Researcher: The target is a coil-containing protein from an unclassified Caudoviricetes virus: MTKLYRSHKLALATPMNRIDYNIYRGWELPSNENGSDEGYLVEYLDSGEPNHPEHKGYISWSPKGVFDSGHSEEREDLKGRLIKESECLEDKINNLGIMLNKGKPDFIDTKHWELMVNQHVYMFSYHEILIKRIKLLS

The starting binder is a nanobody, numbered sequentially rather than by an antibody scheme: QVQLVETGGGLVQPGGSLKLSCAASGSTISDDIVGWYRQAPGKQRELVATMPSSGTIYSEDSVKGRFTISRDNAKNTVYLQMNSLKPEDTAVYYCNAADIEDGVRLYWGQGTQVTVSS

Computed backbone of the complex, before any changes:
């Protein structure tokens, strides 16, 4: 049975077009592929077997659009982490608000709906605190 | 930027009625999710009633049948009609409006005291 999953892997990514990656691997570029395509050499440190002697992790090449749509730069400083957290929370607030604004669907009981309404309000309060913390670090 | 001002609170006897008003200024709230909350001394703020822009009303079980949320978009005002009041309804009542169209903003009023006492 097919189920939906979301990936949570960390990856190191180095800008590298398709032809340069193939040269790096010692491979011939397939005739039906564009060597000028932008992308990344992607290395996964925490999963899979290493597949290149110069790398501790598993390496592959990913087109820029594909990689960028599924990844964001990991930030190590506190301010950067709070900014990312607040941005993610904003998206969740907006999505829940859109659902709430449509009214309670029949498959959700009234107690569950009440919790969703309250959750939405608490998310705004959480967001406000994140913004204040970010301002203190600026 | 929205400012919310509650009015209509006061002292009332058990079994009595009050109608709270929440007037909004600065921007319209017709597309907002609006609600009423209450906080009794020493307790957490709790949801009383909410109304999304679609108009579907939710009321918390302890007030269902007694309290009714409504809005008048022409007056940019939200109401809470409270009937058959009980001493346990004593609290500060707050209205709110959640703006989902013009950013991530939740507005609260300053609150109005409702006291139900014999």

Where does it sit?

Modeller: On a largely helical surface. The binder's CDR1 and CDR2 meet the area around target N101, its framework covers target V117 and V121, and CDR3 reaches target I93, F124 and H127. All the structures and binding effects here are computed, with nothing measured in an assay.

Researcher: Binder E101, in CDR3, has no steady contact with the target. Tell me what E101G does to affinity.

Modeller: Raises it, by prediction, so this mutant becomes the parent, the design on which further swaps are made. The backbone of G101 hydrogen-bonds to target N94. Glycine's flexibility probably lets the loop turn toward that amide.

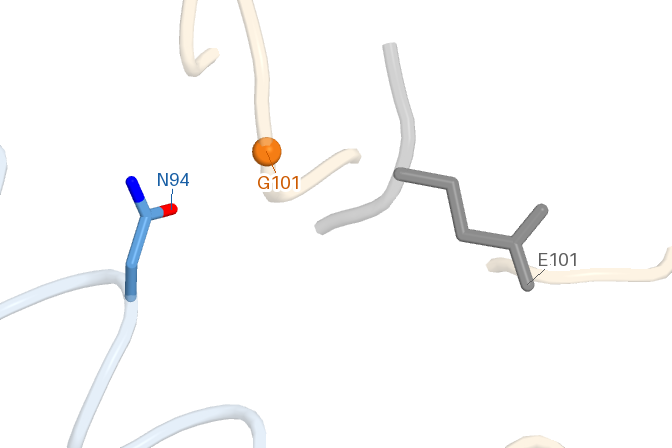
E101G beside target N94, with the old side chain in gray, the new residue in orange and the target in blue. These views use one predicted model apiece and draw its polar contacts as dashes; the text goes by what most predictions agree on, which may be fewer bonds.

Researcher: Binder S54, in CDR2, hydrogen-bonds to the backbone of target N101. Is S54D an improvement over the parent?

Modeller: No, it's a predicted step backward. The aspartate only grazes target N101, K102 and G103. Unlike serine, it cannot donate a side-chain hydrogen bond, which may explain the loss.

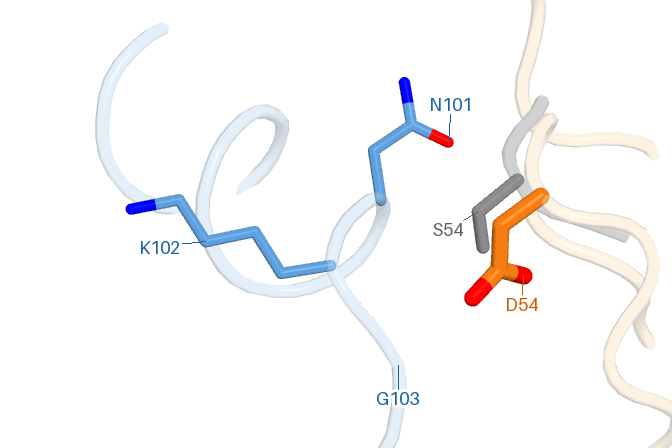
S54D with target N101, K102 and G103.

Researcher: Binder I33, in CDR1, rests against target G97, L100 and N101, and binder P52, in CDR2, against N101. Do I33T and P52W together make a better or a worse binder?

Modeller: A far worse one, as modelled. The mutant cannot be placed on the target with confidence, so there are no contacts to interpret, and neither swap can be blamed alone.

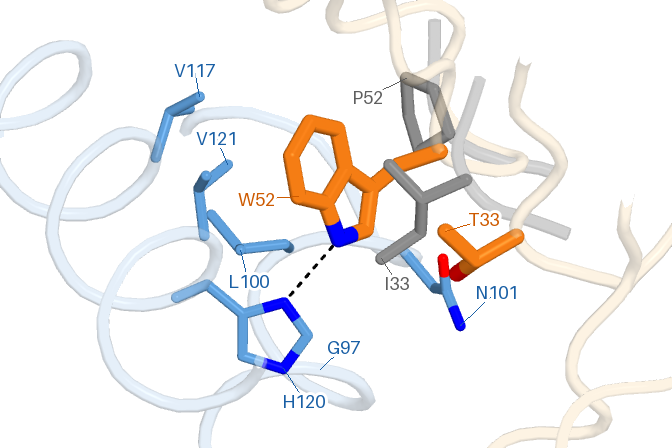
I33T and P52W with target G97, L100, N101, V117, H120 and V121.

Researcher: Binder Y58, in CDR2, touches target T110, W113 and E114, and hydrogen-bonds to E114. Is Y58P tolerated without loss of affinity?

Modeller: Yes, predicted affinity is about the same, and the parent stays. Proline makes no lasting contact, and binder S54 loses its bond to target N101, while binder L47 picks up target E114. The tyrosine's contacts seem dispensable.

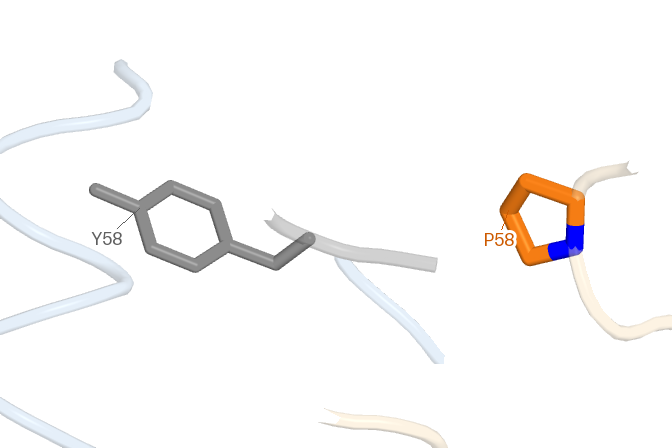
Y58P, with the old binder laid onto the new pose and no target residue near enough to draw.

Researcher: Binder L106, in CDR3, lies against target V121 and F124. What does L106W do to affinity?

Modeller: Lowers it, in the prediction. Tryptophan keeps F124 but loses V121. Binder L47 and T50 now reach V121 and binder P52 reaches target L100, while binder I33 loses its contacts. The bulky ring may be nudging the whole interface out of position.

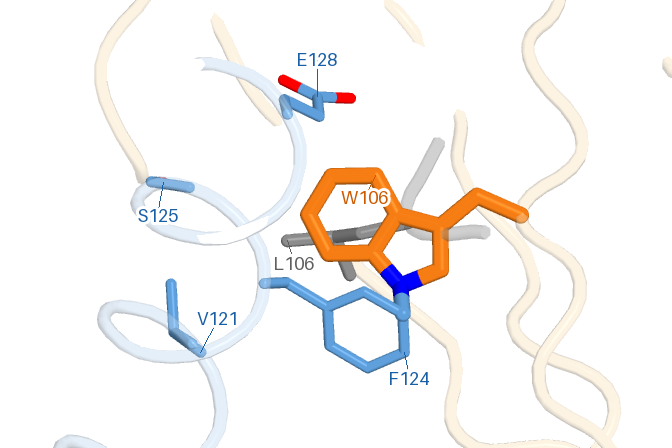
L106W with target V121, F124, S125 and E128.

Researcher: Does L106S, a small polar replacement for the same leucine, improve on the parent?

Modeller: No, it is predicted to bind worse. Serine also keeps target F124 and loses V121. Leucine probably offers a suitable size and greasiness for this hydrophobic patch, and it stays.

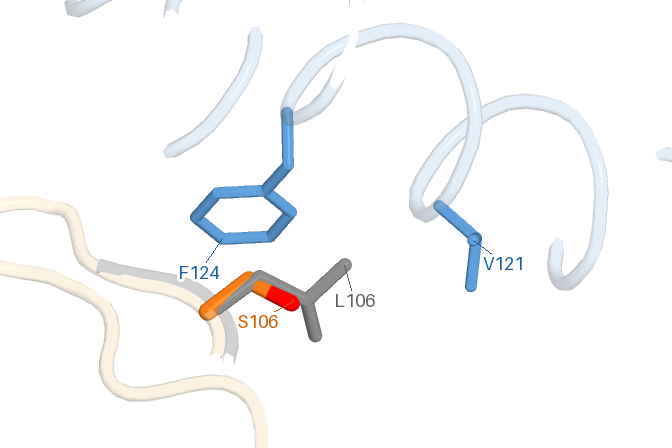
L106S with target V121 and F124.

Researcher: Binder P52 leans on target N101. Would you assess whether P52Y alone makes a better or a worse binder?

Modeller: A far better binder by prediction, and the new parent. Tyrosine lies against target L100 and H120 and hydrogen-bonds to H120. The pose shifts: binder R45 forms a salt bridge with target E128, binder L47 meets target V121, and binder S54 bonds to the backbone of target L100, though binder I33 loses its contacts. The ring plausibly spans a gap that proline cannot, with its hydroxyl securing the far end.

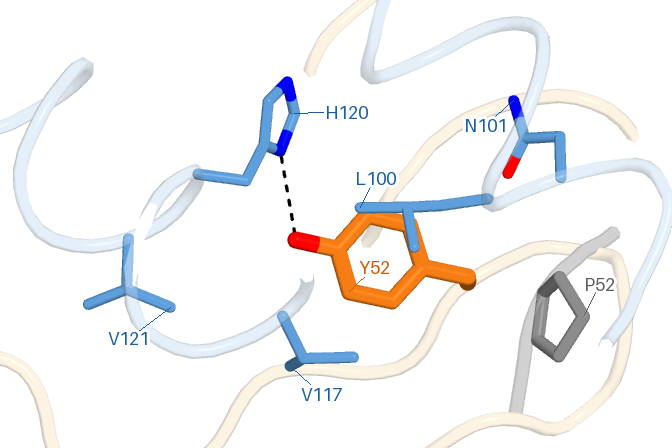
P52Y with target L100, N101, V117, H120 and V121.

Researcher: With binder Y52 now touching target L100 and H120, is Y52N tolerated?

Modeller: No, much of the predicted affinity is lost. Asparagine bonds to the target backbone at L100 and N101 but misses H120. The pose shifts again, and the contacts just gained by binder R45, L47 and S54 disappear. Hydrogen bonds alone apparently cannot replace the ring's reach and packing.

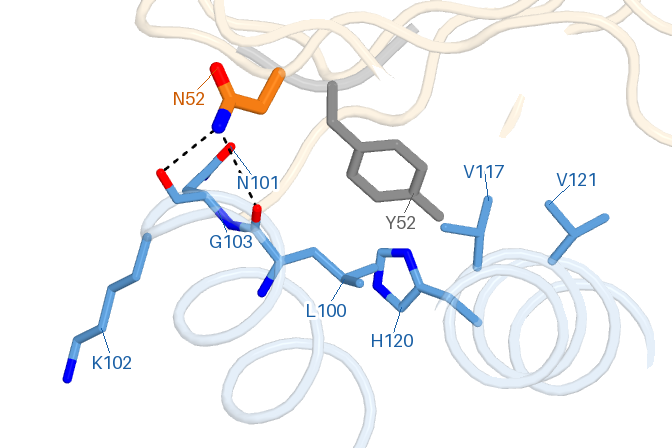
Y52N with target L100 through G103, V117, H120 and V121.

Researcher: Binder G101 bonds through its backbone to target N94. Tell me how G101W affects affinity.

Modeller: It lowers the computed affinity. Tryptophan finds no stable contact, and binder R45 loses its salt bridge, although the backbone of binder I100 takes up a bond to N94. With glutamate and tryptophan both behind glycine, the loop seems to prefer no side chain here.

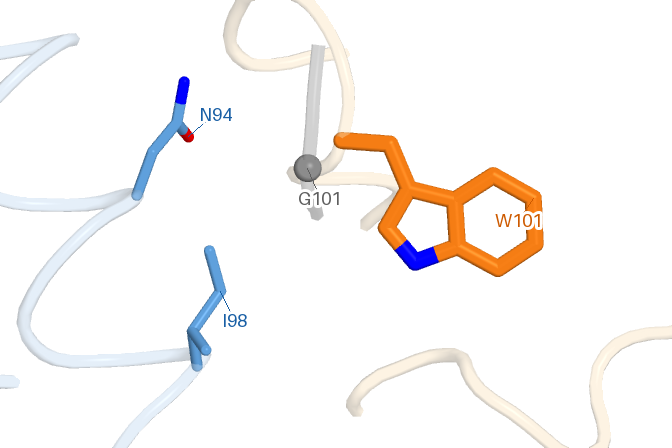
G101W with target N94 and I98.

Researcher: Binder T56, in CDR2, sits against target W113 and hydrogen-bonds to it. Is T56D an improvement?

Modeller: No, the model puts it behind the parent. Aspartate only brushes target G103, K104 and W113. Binder S54 loses its bond to target L100 and its packing against N101, and binder Y58 comes off target V121. A carboxylate probably suits the indole's surroundings less than threonine's methyl and hydroxyl do.

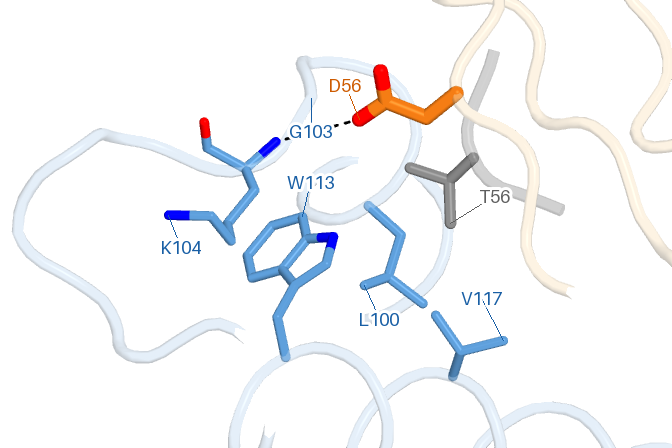
T56D with target L100, G103, K104, W113 and V117.

Researcher: Binder S53, in CDR2, hydrogen-bonds to target N101 through both backbone and side chain. Does S53N give a better or a worse binder?

Modeller: A worse one, as predicted. The backbone bond survives, but the new side chain rests against N101 without bonding. Asparagine may be too large to place its polar group usefully there.

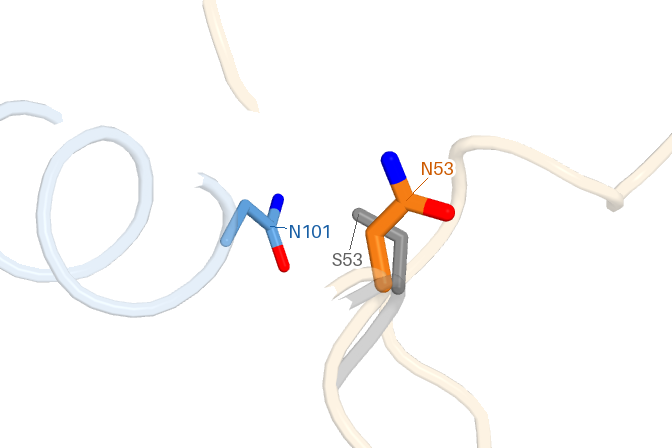
S53N with target N101.

Researcher: In this parent, binder Y58 lies on target V117 and V121. Can it become phenylalanine, Y58F, without losing affinity?

Modeller: Yes, expected affinity is essentially unchanged, and the parent keeps tyrosine. Phenylalanine holds both valines and adds target N118. The hydroxyl appears unimportant, in keeping with the tolerance for proline in the earlier pose.

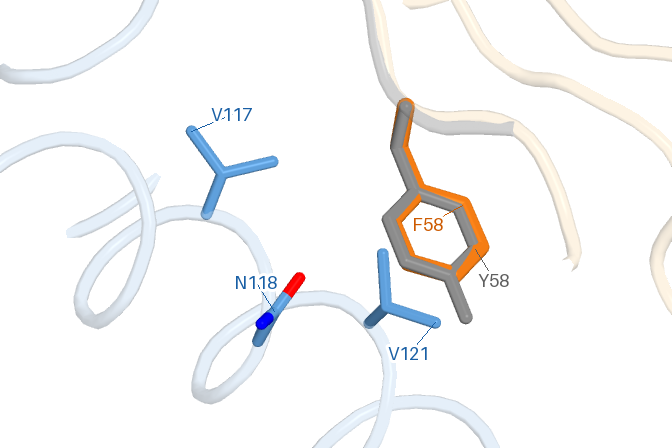
Y58F with target V117, N118 and V121.

Researcher: Binder S54 now bonds to the backbone of target L100, and touches target N101 with a backbone-to-backbone bond as well. What does S54I do to affinity?

Modeller: Lowers it sharply, in the prediction. Isoleucine touches target N101, K102 and G103 but makes neither bond, and binder T56 lets go of target W113. Together with the aspartate result, this suggests a need for a small hydrogen-bond donor close to the target backbone.

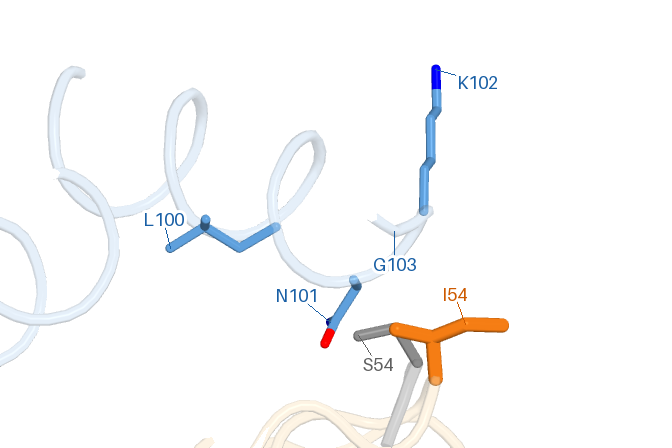
S54I with target L100, N101, K102 and G103.

Researcher: Binder Y52 holds target L100 and H120, and binder S54 holds the backbone of L100 and N101. Is Y52D with S54R an improvement?

Modeller: No, it's a large predicted step backward, and no reliable bound arrangement emerges. Both positions are sensitive to single swaps, but this mutant cannot show how the damage divides between them.

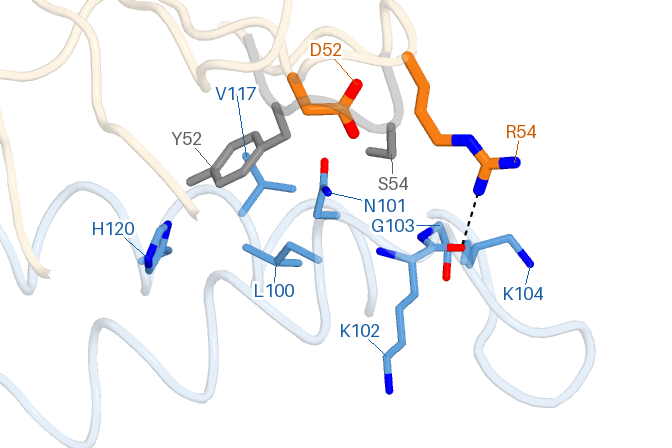
Y52D and S54R with target L100 through K104, V117 and H120.

Researcher: Binder S53 has its bonds to target N101, and binder I100, in CDR3, touches target N94 and G97. Do S53A and I100P make the binder better or worse?

Modeller: Better, by prediction, and both enter the parent. A53 keeps the backbone bond and nestles against N101, while P100 meets target I98 and N101. The backbone of binder D31 also bonds to N101, and binder I33 regains target G97. The gain comes despite binder R45 losing its salt bridge and binder D102 approaching the like-charged target E90. Proline may stiffen the loop and alanine may fit where asparagine is awkward, but neither can be credited separately.

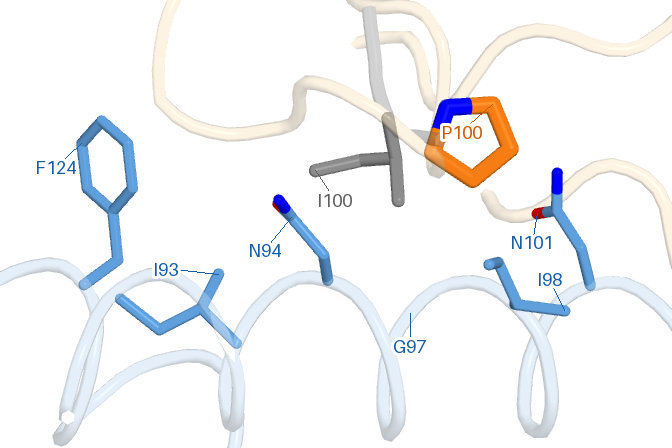
I100P with target I93, N94, G97, I98, N101 and F124.

Researcher: Binder P100 now rests on target I98 and N101. Is P100Y tolerated without loss of affinity?

Modeller: No, modelled affinity falls steeply. Tyrosine instead touches target I93, N94, G97 and H120. Binder I33 loses G97, and binder Y52 trades target N101 for V117. The large ring probably disturbs a fit that the more compact proline and isoleucine allow.

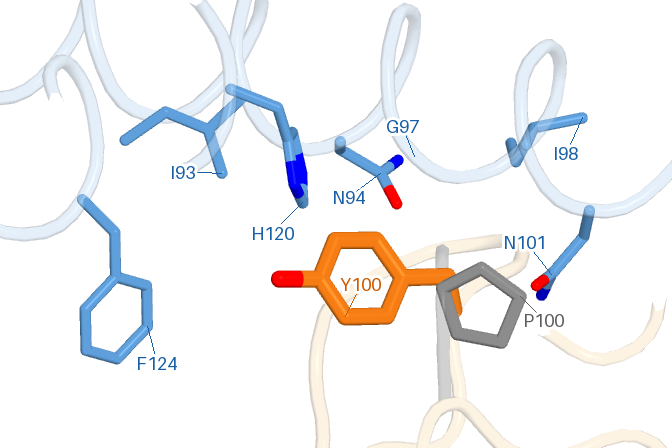
P100Y with target I93, N94, G97, I98, N101, H120 and F124.

Researcher: Which design is best overall?

Modeller: The one carrying E101G, P52Y, S53A and I100P. It is predicted to bind far better than the start, with a confidently modelled interface: QVQLVETGGGLVQPGGSLKLSCAASGSTISDDIVGWYRQAPGKQRELVATMYASGTIYSEDSVKGRFTISRDNAKNTVYLQMNSLKPEDTAVYYCNAADPGDGVRLYWGQGTQVTVSS

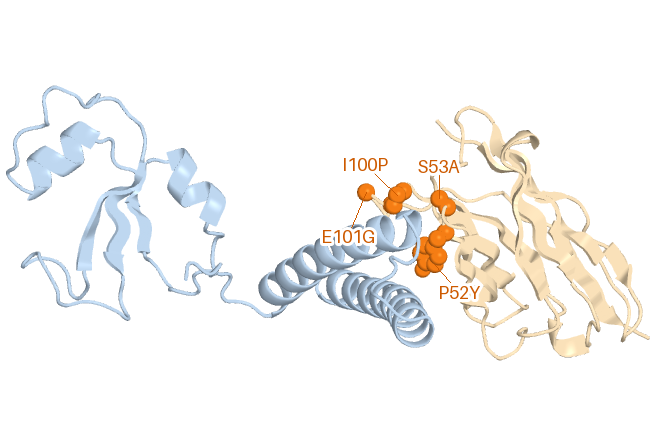
The whole final complex, with the target in pale blue, the binder in pale orange and the side chains that differ from the start as orange spheres.

Researcher: What does this target want from a binder?

Modeller: The predictions favor a CDR2 fitted closely around target L100 and N101. That means tyrosine at binder 52 to reach target H120, a small residue at 53, serine at 54 to bond to the target backbone, and threonine at 56 against target W113. Binder 58 is forgiving.

In CDR3, they favor glycine at 101 for a backbone bond to target N94, and proline at 100, at least when paired with alanine at 53. Binder V104 and L106 cover target F124. Leucine at 106 beats both tryptophan and serine, although its early contact with target V121 is absent from the final interface.

They disfavor aspartate at binder 54 or 56, isoleucine at 54, asparagine at 52 or 53, and large aromatic rings at 100, 101 or 106.